# Mutating an antibody Fv against phosphoribosylanthranilate isomerase

The surface this antibody covers is an arginine-rich patch of helices, a short strand and the loop residues beside them. It belongs to N-(5'-phosphoribosyl)anthranilate isomerase from Rhodobacterales, and the sequence may represent just one domain. All structures and outcomes here are computed, so experiments could tell a different story.

Target: MQTLPHPDQARRWLEQIFATRAVQRGAVVRRSIAWVDREVGKERFLTEMRRRNFHVIETADQFVVVCHNGPIRLLF

Starting Fv: VH: EVQLVESGGALVQPGRSLRLSCAASGFTFSKYFMHWVRQAPGKGLEWVSGIEKNGNGAGYADSVKGRFTISRDNAKNSLYLQVNSLRAEDTALYYCVKLPVPSKGSDDEENLISYWGQGTLVTVSS VL: DIVMTQFPLSLPVTPGEPASISCRSSQSVVDDEGYNDLDWYLQKPGQSPQLLIYLASNRASGVPDRFSGSGSGTDFTLKISRVEAEDVGVYYCMQSNLAPTFGQGTRLEIK

Folding the sequences together gives this model.
Amino acid sequence: MQTLPHPDQARRWLEQIFATRAVQRGAVVRRSIAWVDREVGKERFLTEMRRRNFHVIETADQFVVVCHNGPIRLLF
Amino acid sequence: EVQLVESGGALVQPGRSLRLSCAASGFTFSKYFMHWVRQAPGKGLEWVSGIEKNGNGAGYADSVKGRFTISRDNAKNSLYLQVNSLRAEDTALYYCVKLPVPSKGSDDEENLISYWGQGTLVTVSS
Amino acid sequence: DIVMTQFPLSLPVTPGEPASISCRSSQSVVDDEGYNDLDWYLQKPGQSPQLLIYLASNRASGVPDRFSGSGSGTDFTLKISRVEAEDVGVYYCMQSNLAPTFGQGTRLEIK
């Protein structure tokens, strides 16, 4: 069981991700699940994505974040 | 014609607060992240803060974190910066800015353009 | 935070001669989509900054073709093939892969 990251470090990381140009464009970004668990914490990460109305897909080893609230459709 | 018009800059004593405003027109304001960039007299450019399209997320430079709060009102095409606990080092011309957001895909011409206002001057002096 | 370092900081140039400005970042400015998130701005005397180059190498609308940008990752260059009097001002590189940061500026002057 991993310990939760220090709150100041997690907050800085979340602020950095929201400043990236890809997020500003409403693009698709990928983040390692292991890295997110270590540096941010899964629950905090998902809470912030939900607050921004982003879509998040969990894969085997990555979160795929769709940085907009427009419709998405899983085709298969 | 695109305009970004900043206001609210003043001469104030350390520890005081100001509210900076930016009125936007001539482009689709609600489509873009908006930013504040400042320039101390005779110095370079420093990014201060940015805010998401819907106002739900914001970022701040370490030098202003905890003292400044960025906000927007898309119905009024307006951007704001609440600047609290002002220090001498906050003395600067504050610009309202839309940065370019190009991609490899098809882009609206508006996406590729950067808009800057003329700035509003904040002077913090004893 | 990504630190942007420009060289030189002062650039006197004879009219008609080429000029070159370097920008180095403390870490890669390549984003998740593979773009070099590196822009160049010119601030002419008494004016607000204006965009010259976006994504390392693309000229903004209305920018003369004597301006060109190149580089990738951490090392970038702005070139002016033939400097004109109207090119005087301070040139800034800016990255936006993370929270935006600017270089210190390069003051281009006619000597």

Numbering runs sequentially along each chain rather than by an antibody scheme. Binder residues are marked VH or VL, and unmarked residues are the target's.

## VH F33Y/G57D

VH Phe33, in CDR-H1, rests against Val23 and Gln24, while VH Gly57, in CDR-H2, grazes Arg51 and Arg52. The F33Y/G57D change seems to hurt predicted binding and is dropped. The mutant cannot be placed reliably on the target, so no contacts explain the result.

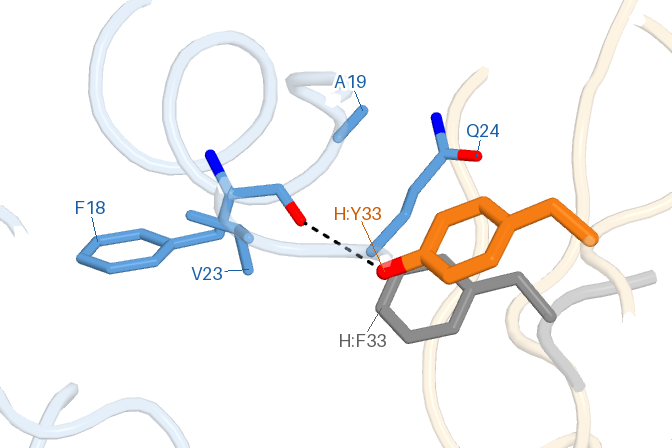
VH F33Y near Phe18, Ala19, Val23 and Gln24, with the old side chain gray, the new one orange and the target's residues blue. The close-ups each come from a single predicted structure, whose polar contacts are dashed; the text counts only contacts that most of the models share.

## VL D32M/D37F

In CDR-L1, VL Asp32 lies against Val29 and forms a salt bridge with Arg31, and VL Asp37 pairs with Arg21. Under D32M/D37F, predicted affinity goes down, and the starting design stays. The binding mode is uncertain, but trading carboxylates for hydrophobic groups may leave these arginines without partners.

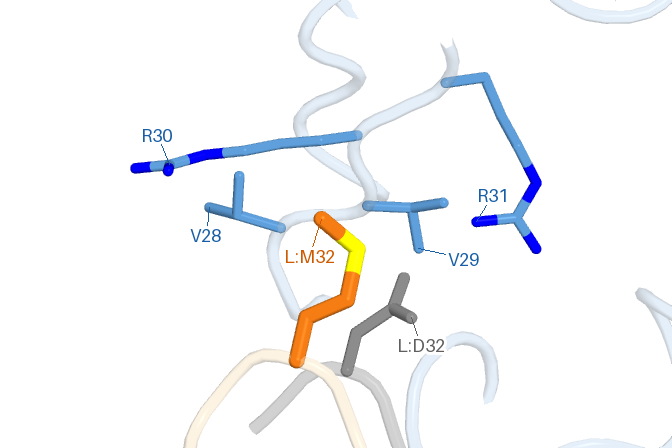
VL D32M near Val28, Val29, Arg30 and Arg31.

## VH P102S with VL D39E

VH Pro102, in CDR-H3, makes a backbone hydrogen bond to Arg25, and VL Asp39, in CDR-L1, forms a salt bridge with Arg21. When P102S/D39E is applied, binding should weaken, so neither mutation is kept. No dependable structure emerges to show whether a looser loop or a longer acid is responsible.

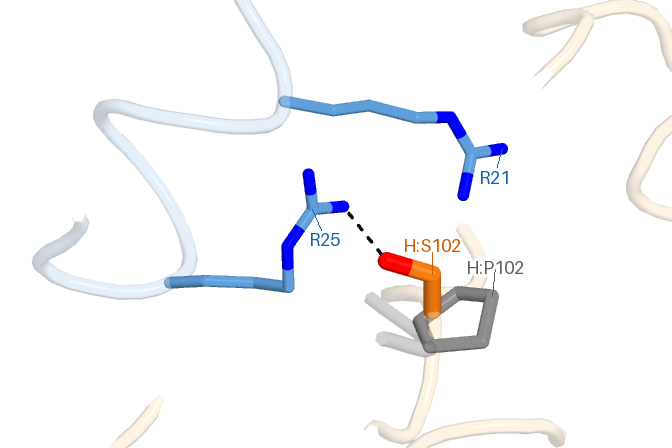
VH P102S near Arg21 and Arg25.

## VL D39M/N97H

This mutant replaces VL Asp39, the partner of Arg21, and VL Asn97, which skims Thr20 and Arg21 from CDR-L3. As a result of D39M/N97H, predicted affinity is lost, and the mutant is set aside. Its placement is again unreliable. Both replacements of VL Asp39 come with another mutation, so they only suggest that its length and charge matter.

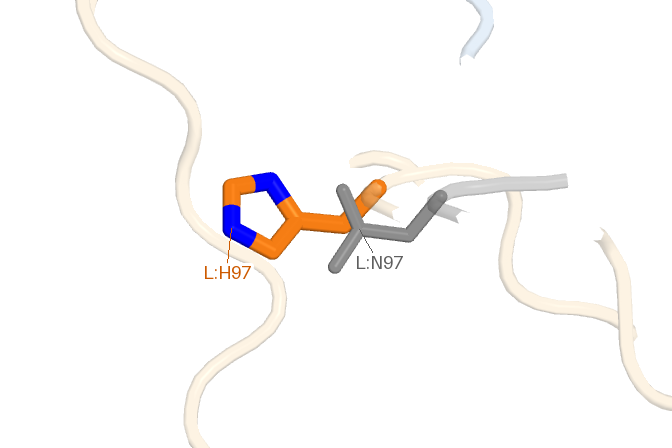
VL N97H, with no target residue close enough to draw.

## VL L55E/S96N

VL Leu55, in CDR-L2, leans on Arg21, and VL Ser96, in CDR-L3, hydrogen-bonds to that arginine. Computationally, the binder carrying L55E/S96N binds more favorably and becomes the best design so far.

VL Asn96 keeps the main-chain bond with Arg21, packs against it, and adds hydrogen bonds to Gln24 and the Ala19 backbone. VL Glu55 makes little contact, while VL Asp37 moves its salt bridge from Arg21 to Arg25. The amide's reach may help, as may extra negative charge near the arginines.

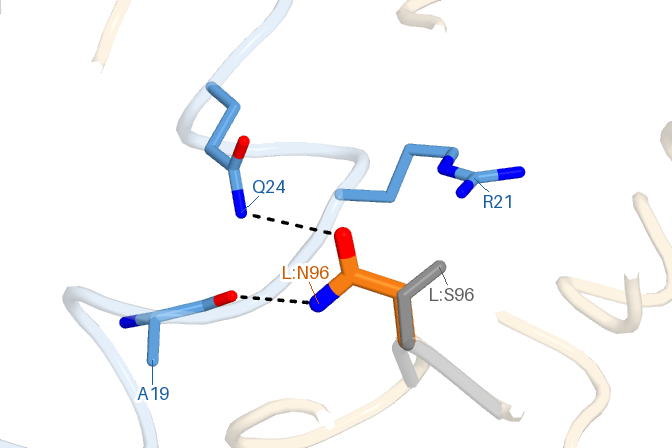
VL S96N near Ala19, Arg21 and Gln24.

## VH N56Q with VL L98G

VH Asn56, in CDR-H2, makes a backbone hydrogen bond to Arg51, and VL Leu98, in CDR-L3, now only brushes Gln16, Ala19 and Thr20. With N56Q/L98G in place, the binder is predicted to bind far better, and both mutations are carried forward.

VH Gln56 retains the Arg51 bond and also lies against Arg52. VH Lys53 gains packing and a hydrogen bond at Gln24, which VL Asn96 releases, and VL Ala99 gains a backbone bond to Gln16. A longer amide and a more flexible CDR-L3 could each improve the fit, but their effects cannot be separated.

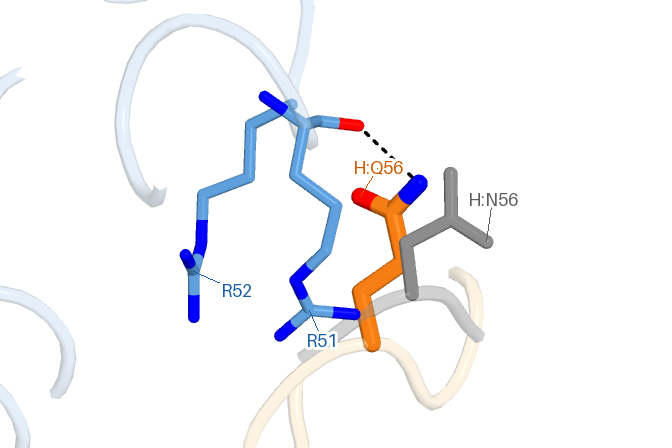
VH N56Q near Arg51 and Arg52.

## VH E52W

VH Glu52, in CDR-H2, touches Phe18 and forms a salt bridge with Arg52. The E52W change seems to hurt modelled binding and is not kept. The indole contacts Val23, Gln24, Arg52 and Phe54, but the salt bridge disappears and VH Gln56 loses hold of Arg51 and Arg52. The added packing apparently does not repay those polar losses.

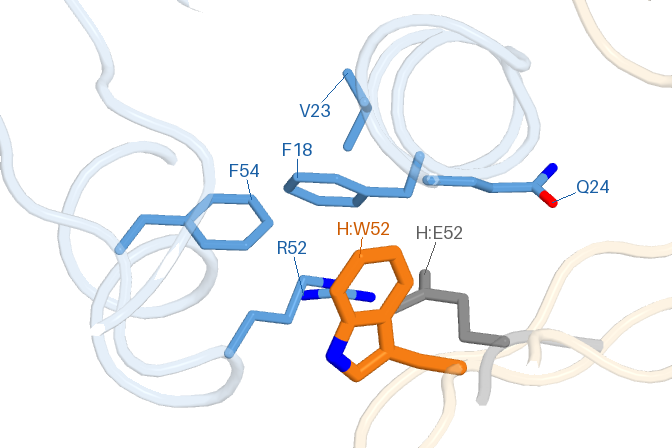
VH E52W near Phe18, Val23, Gln24, Arg52 and Phe54.

## VL D32N/G98N

VL Asp32 engages Val29, the Arg30 backbone and the charge of Arg31, whereas VL Gly98 sits lightly by Gln16, Ala19 and Thr20. Under D32N/G98N, predicted affinity goes down sharply, and the pair is discarded. VL Asn32 scarcely reaches the strand, VL Asn98 adds little, and VL Ala99 loses its bond to Gln16. Either the missing charge or the loss of glycine's flexibility could be responsible.

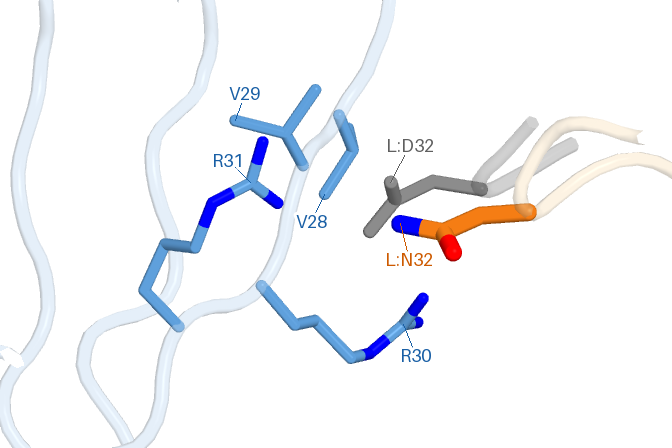
VL D32N near Val28, Val29, Arg30 and Arg31.

## VH A58D/P100F

VH Ala58, in CDR-H2, hardly meets Glu15, and VH Pro100, in CDR-H3, makes a backbone hydrogen bond to Arg21. When A58D/P100F is applied, binding should weaken greatly, so the best design so far stands. VH Asp58 gains a salt bridge with Arg11, but VH Phe100 merely packs against Arg21 and VH Lys53 lets go of Gln24. The proline may have held the backbone in position for its bond.

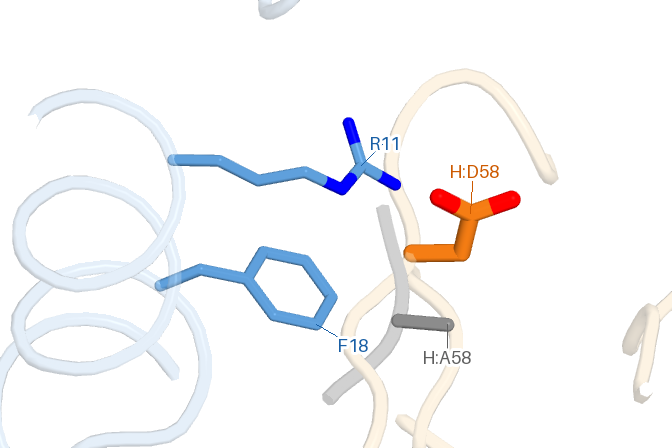
VH A58D near Arg11 and Phe18.

## VL N96D

VL Asn96 bonds to the backbones of Ala19 and Arg21 and packs against the latter. As a result of N96D, much predicted affinity is lost, and asparagine stays. VL Asp96 forms a salt bridge with Arg21, yet both backbone bonds vanish. Aspartate has nearly the same shape but no side-chain hydrogen-bond donor, which suggests that this site values a neutral donor above another charge.

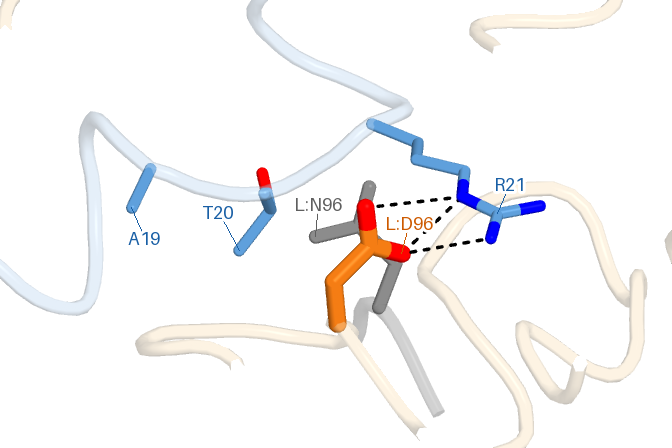
VL N96D near Ala19, Thr20 and Arg21.

## VL A99V

VL Ala99, in CDR-L3, makes a backbone hydrogen bond to Gln16. Computationally, the A99V mutant binds more favorably and takes over as the best design so far. Valine keeps that bond and adds packing against Gln16 and Ala19. Its extra methyl groups probably fill space along the helix without disturbing neighboring contacts.

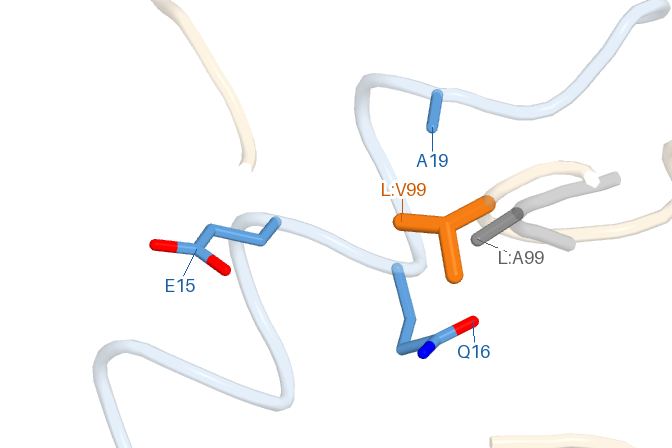
VL A99V near Glu15, Gln16 and Ala19.

## VH E52M/G57I

VH Glu52 pairs with Arg52, which VH Gly57 only grazes. With E52M/G57I in place, the binder is predicted to bind about the same, and the pair is not adopted. VH Met52 trades the salt bridge for packing against Phe18, Arg52 and Phe54. VH Ile57 adds a backbone bond to Arg52, while VH Lys53 and VH Gln56 lose hydrogen bonds to Gln24 and Arg51, respectively. Gains and losses appear to cancel.

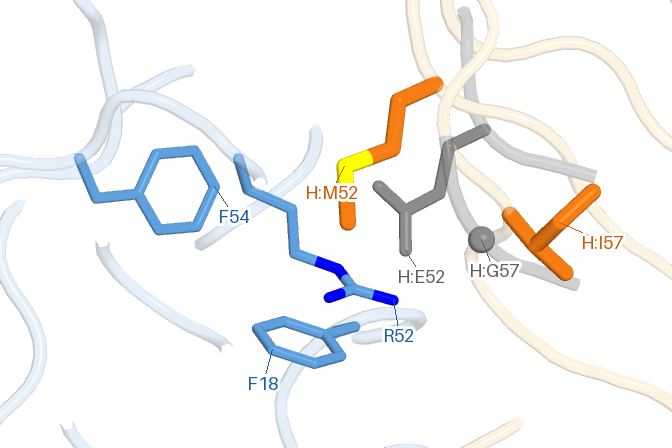
VH E52M and VH G57I near Phe18, Arg52 and Phe54.

## VH A58Y with VL D31W

VH Ala58 has little contact with Glu15, while VL Asp31, in CDR-L1, rests on Ala22 and forms a salt bridge with Arg25. The A58Y/D31W change seems to hurt predicted binding badly and is dropped. VH Tyr58 finds no new partner. VL Trp31 packs against Ala22 and Val29 but cannot pair with Arg25. It may also crowd VL Asp32, which loses contact with Val29.

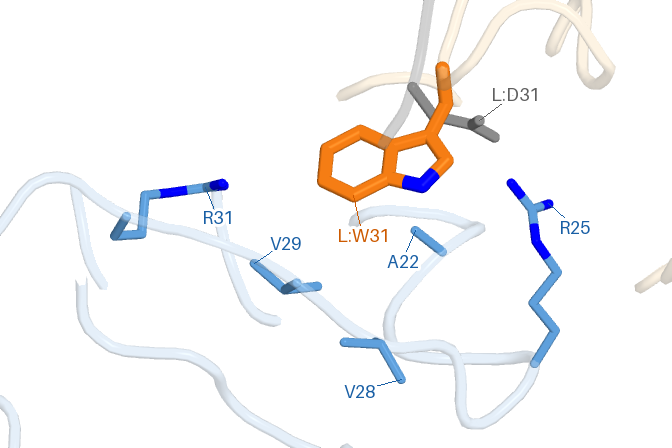
VL D31W near Ala22, Arg25, Val28, Val29 and Arg31.

## VH F33L/P100E

VH Phe33 packs against Gln24 and makes a backbone bond to it, and VH Pro100 makes its backbone bond to Arg21. Under F33L/P100E, predicted affinity goes down steeply, and neither is retained. VH Leu33 touches Ala19 and Gln24, and VH Glu100 forms a salt bridge with Arg21, but both backbone bonds are gone. As with P100F, removing the proline may unsettle CDR-H3, though neither mutant isolates that effect.

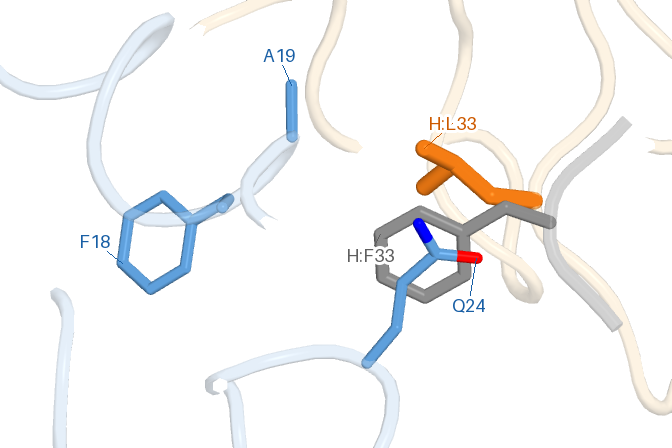
VH F33L near Phe18, Ala19 and Gln24.

## VL D31N

VL Asp31 contacts Ala22 and pairs with Arg25. When D31N is applied, binding should weaken, so aspartate remains. VL Asn31 only skims Arg25, VL Tyr35 comes away from the same arginine, and VL Glu33 leaves Ala27. Since the shape hardly changes, the negative charge probably anchors this part of CDR-L1, consistent with the tryptophan mutant.

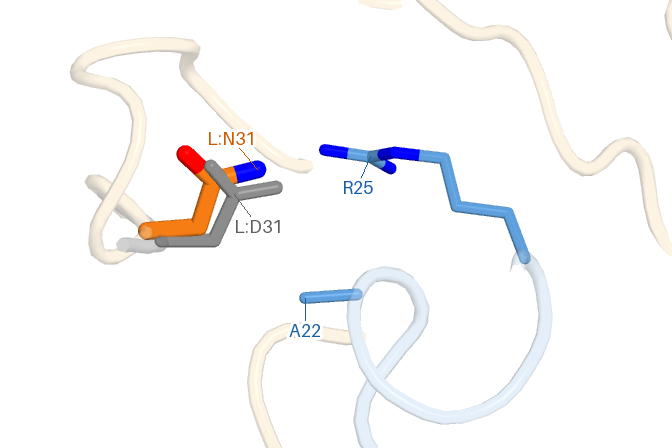
VL D31N near Ala22 and Arg25.

## VH E52M

VH Glu52, the salt-bridge partner of Arg52, is now replaced by methionine alone. As a result of E52M, a large amount of predicted affinity is lost, and glutamate stays. VH Met52 packs against Arg52 and Phe54 without replacing the charge pair. The earlier double mutant differs only by G57I, so isoleucine appears to compensate there, perhaps through its backbone bond to Arg52. G57I on its own is untested.

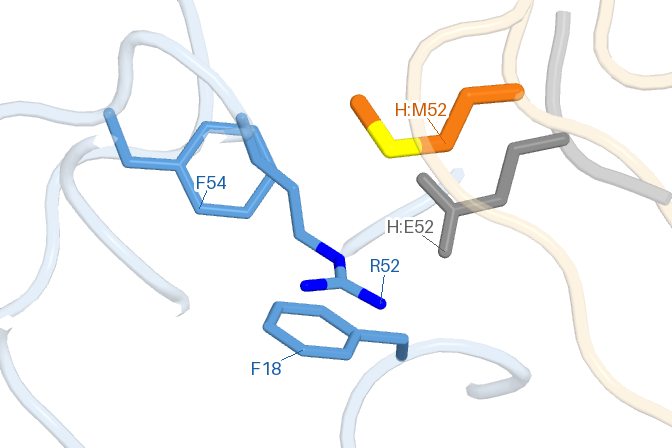
VH E52M near Phe18, Arg52 and Phe54.

## The resulting design and what the target favors

The best design overall carries VH N56Q and VL L55E/S96N/L98G/A99V. It is predicted to bind far better than the starting Fv, with a confidently modelled interface.

Final Fv: VH: EVQLVESGGALVQPGRSLRLSCAASGFTFSKYFMHWVRQAPGKGLEWVSGIEKNGQGAGYADSVKGRFTISRDNAKNSLYLQVNSLRAEDTALYYCVKLPVPSKGSDDEENLISYWGQGTLVTVSS VL: DIVMTQFPLSLPVTPGEPASISCRSSQSVVDDEGYNDLDWYLQKPGQSPQLLIYEASNRASGVPDRFSGSGSGTDFTLKISRVEAEDVGVYYCMQNNGVPTFGQGTRLEIK

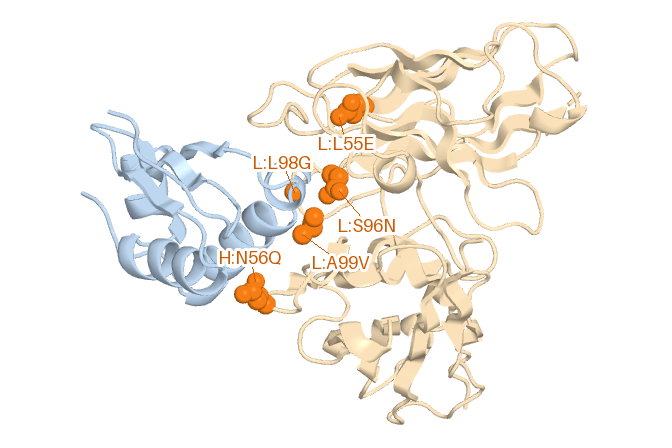
The whole final complex, with the target pale blue, the binder pale orange and side chains that differ from the start as orange spheres.

The predictions favor keeping acids opposite the target's arginines: VL Asp31 and VL Glu33 at Arg25, VL Asp32 at Arg31, VL Asp39 at Arg21, and VH Glu52 at Arg52. Single mutations support this directly at VL position 31 and VH position 52.

Along the helices, they favor backbone hydrogen bonds and modest packing. VL position 96 suits a neutral amide facing Ala19 and Arg21, and VL position 99 a small branched hydrophobe against Gln16 and Ala19. VH Gln56 and VL Gly98 are favored as a pair. On weaker evidence from double mutants, VH Phe33 is worth keeping at Gln24, as are VH Pro100 and VH Pro102 by Arg21 and Arg25.

The models disfavor swapping an established acid for a neutral or bulky side chain without compensation. They also disfavor new acids that cost backbone hydrogen bonds, even on a surface this rich in arginine.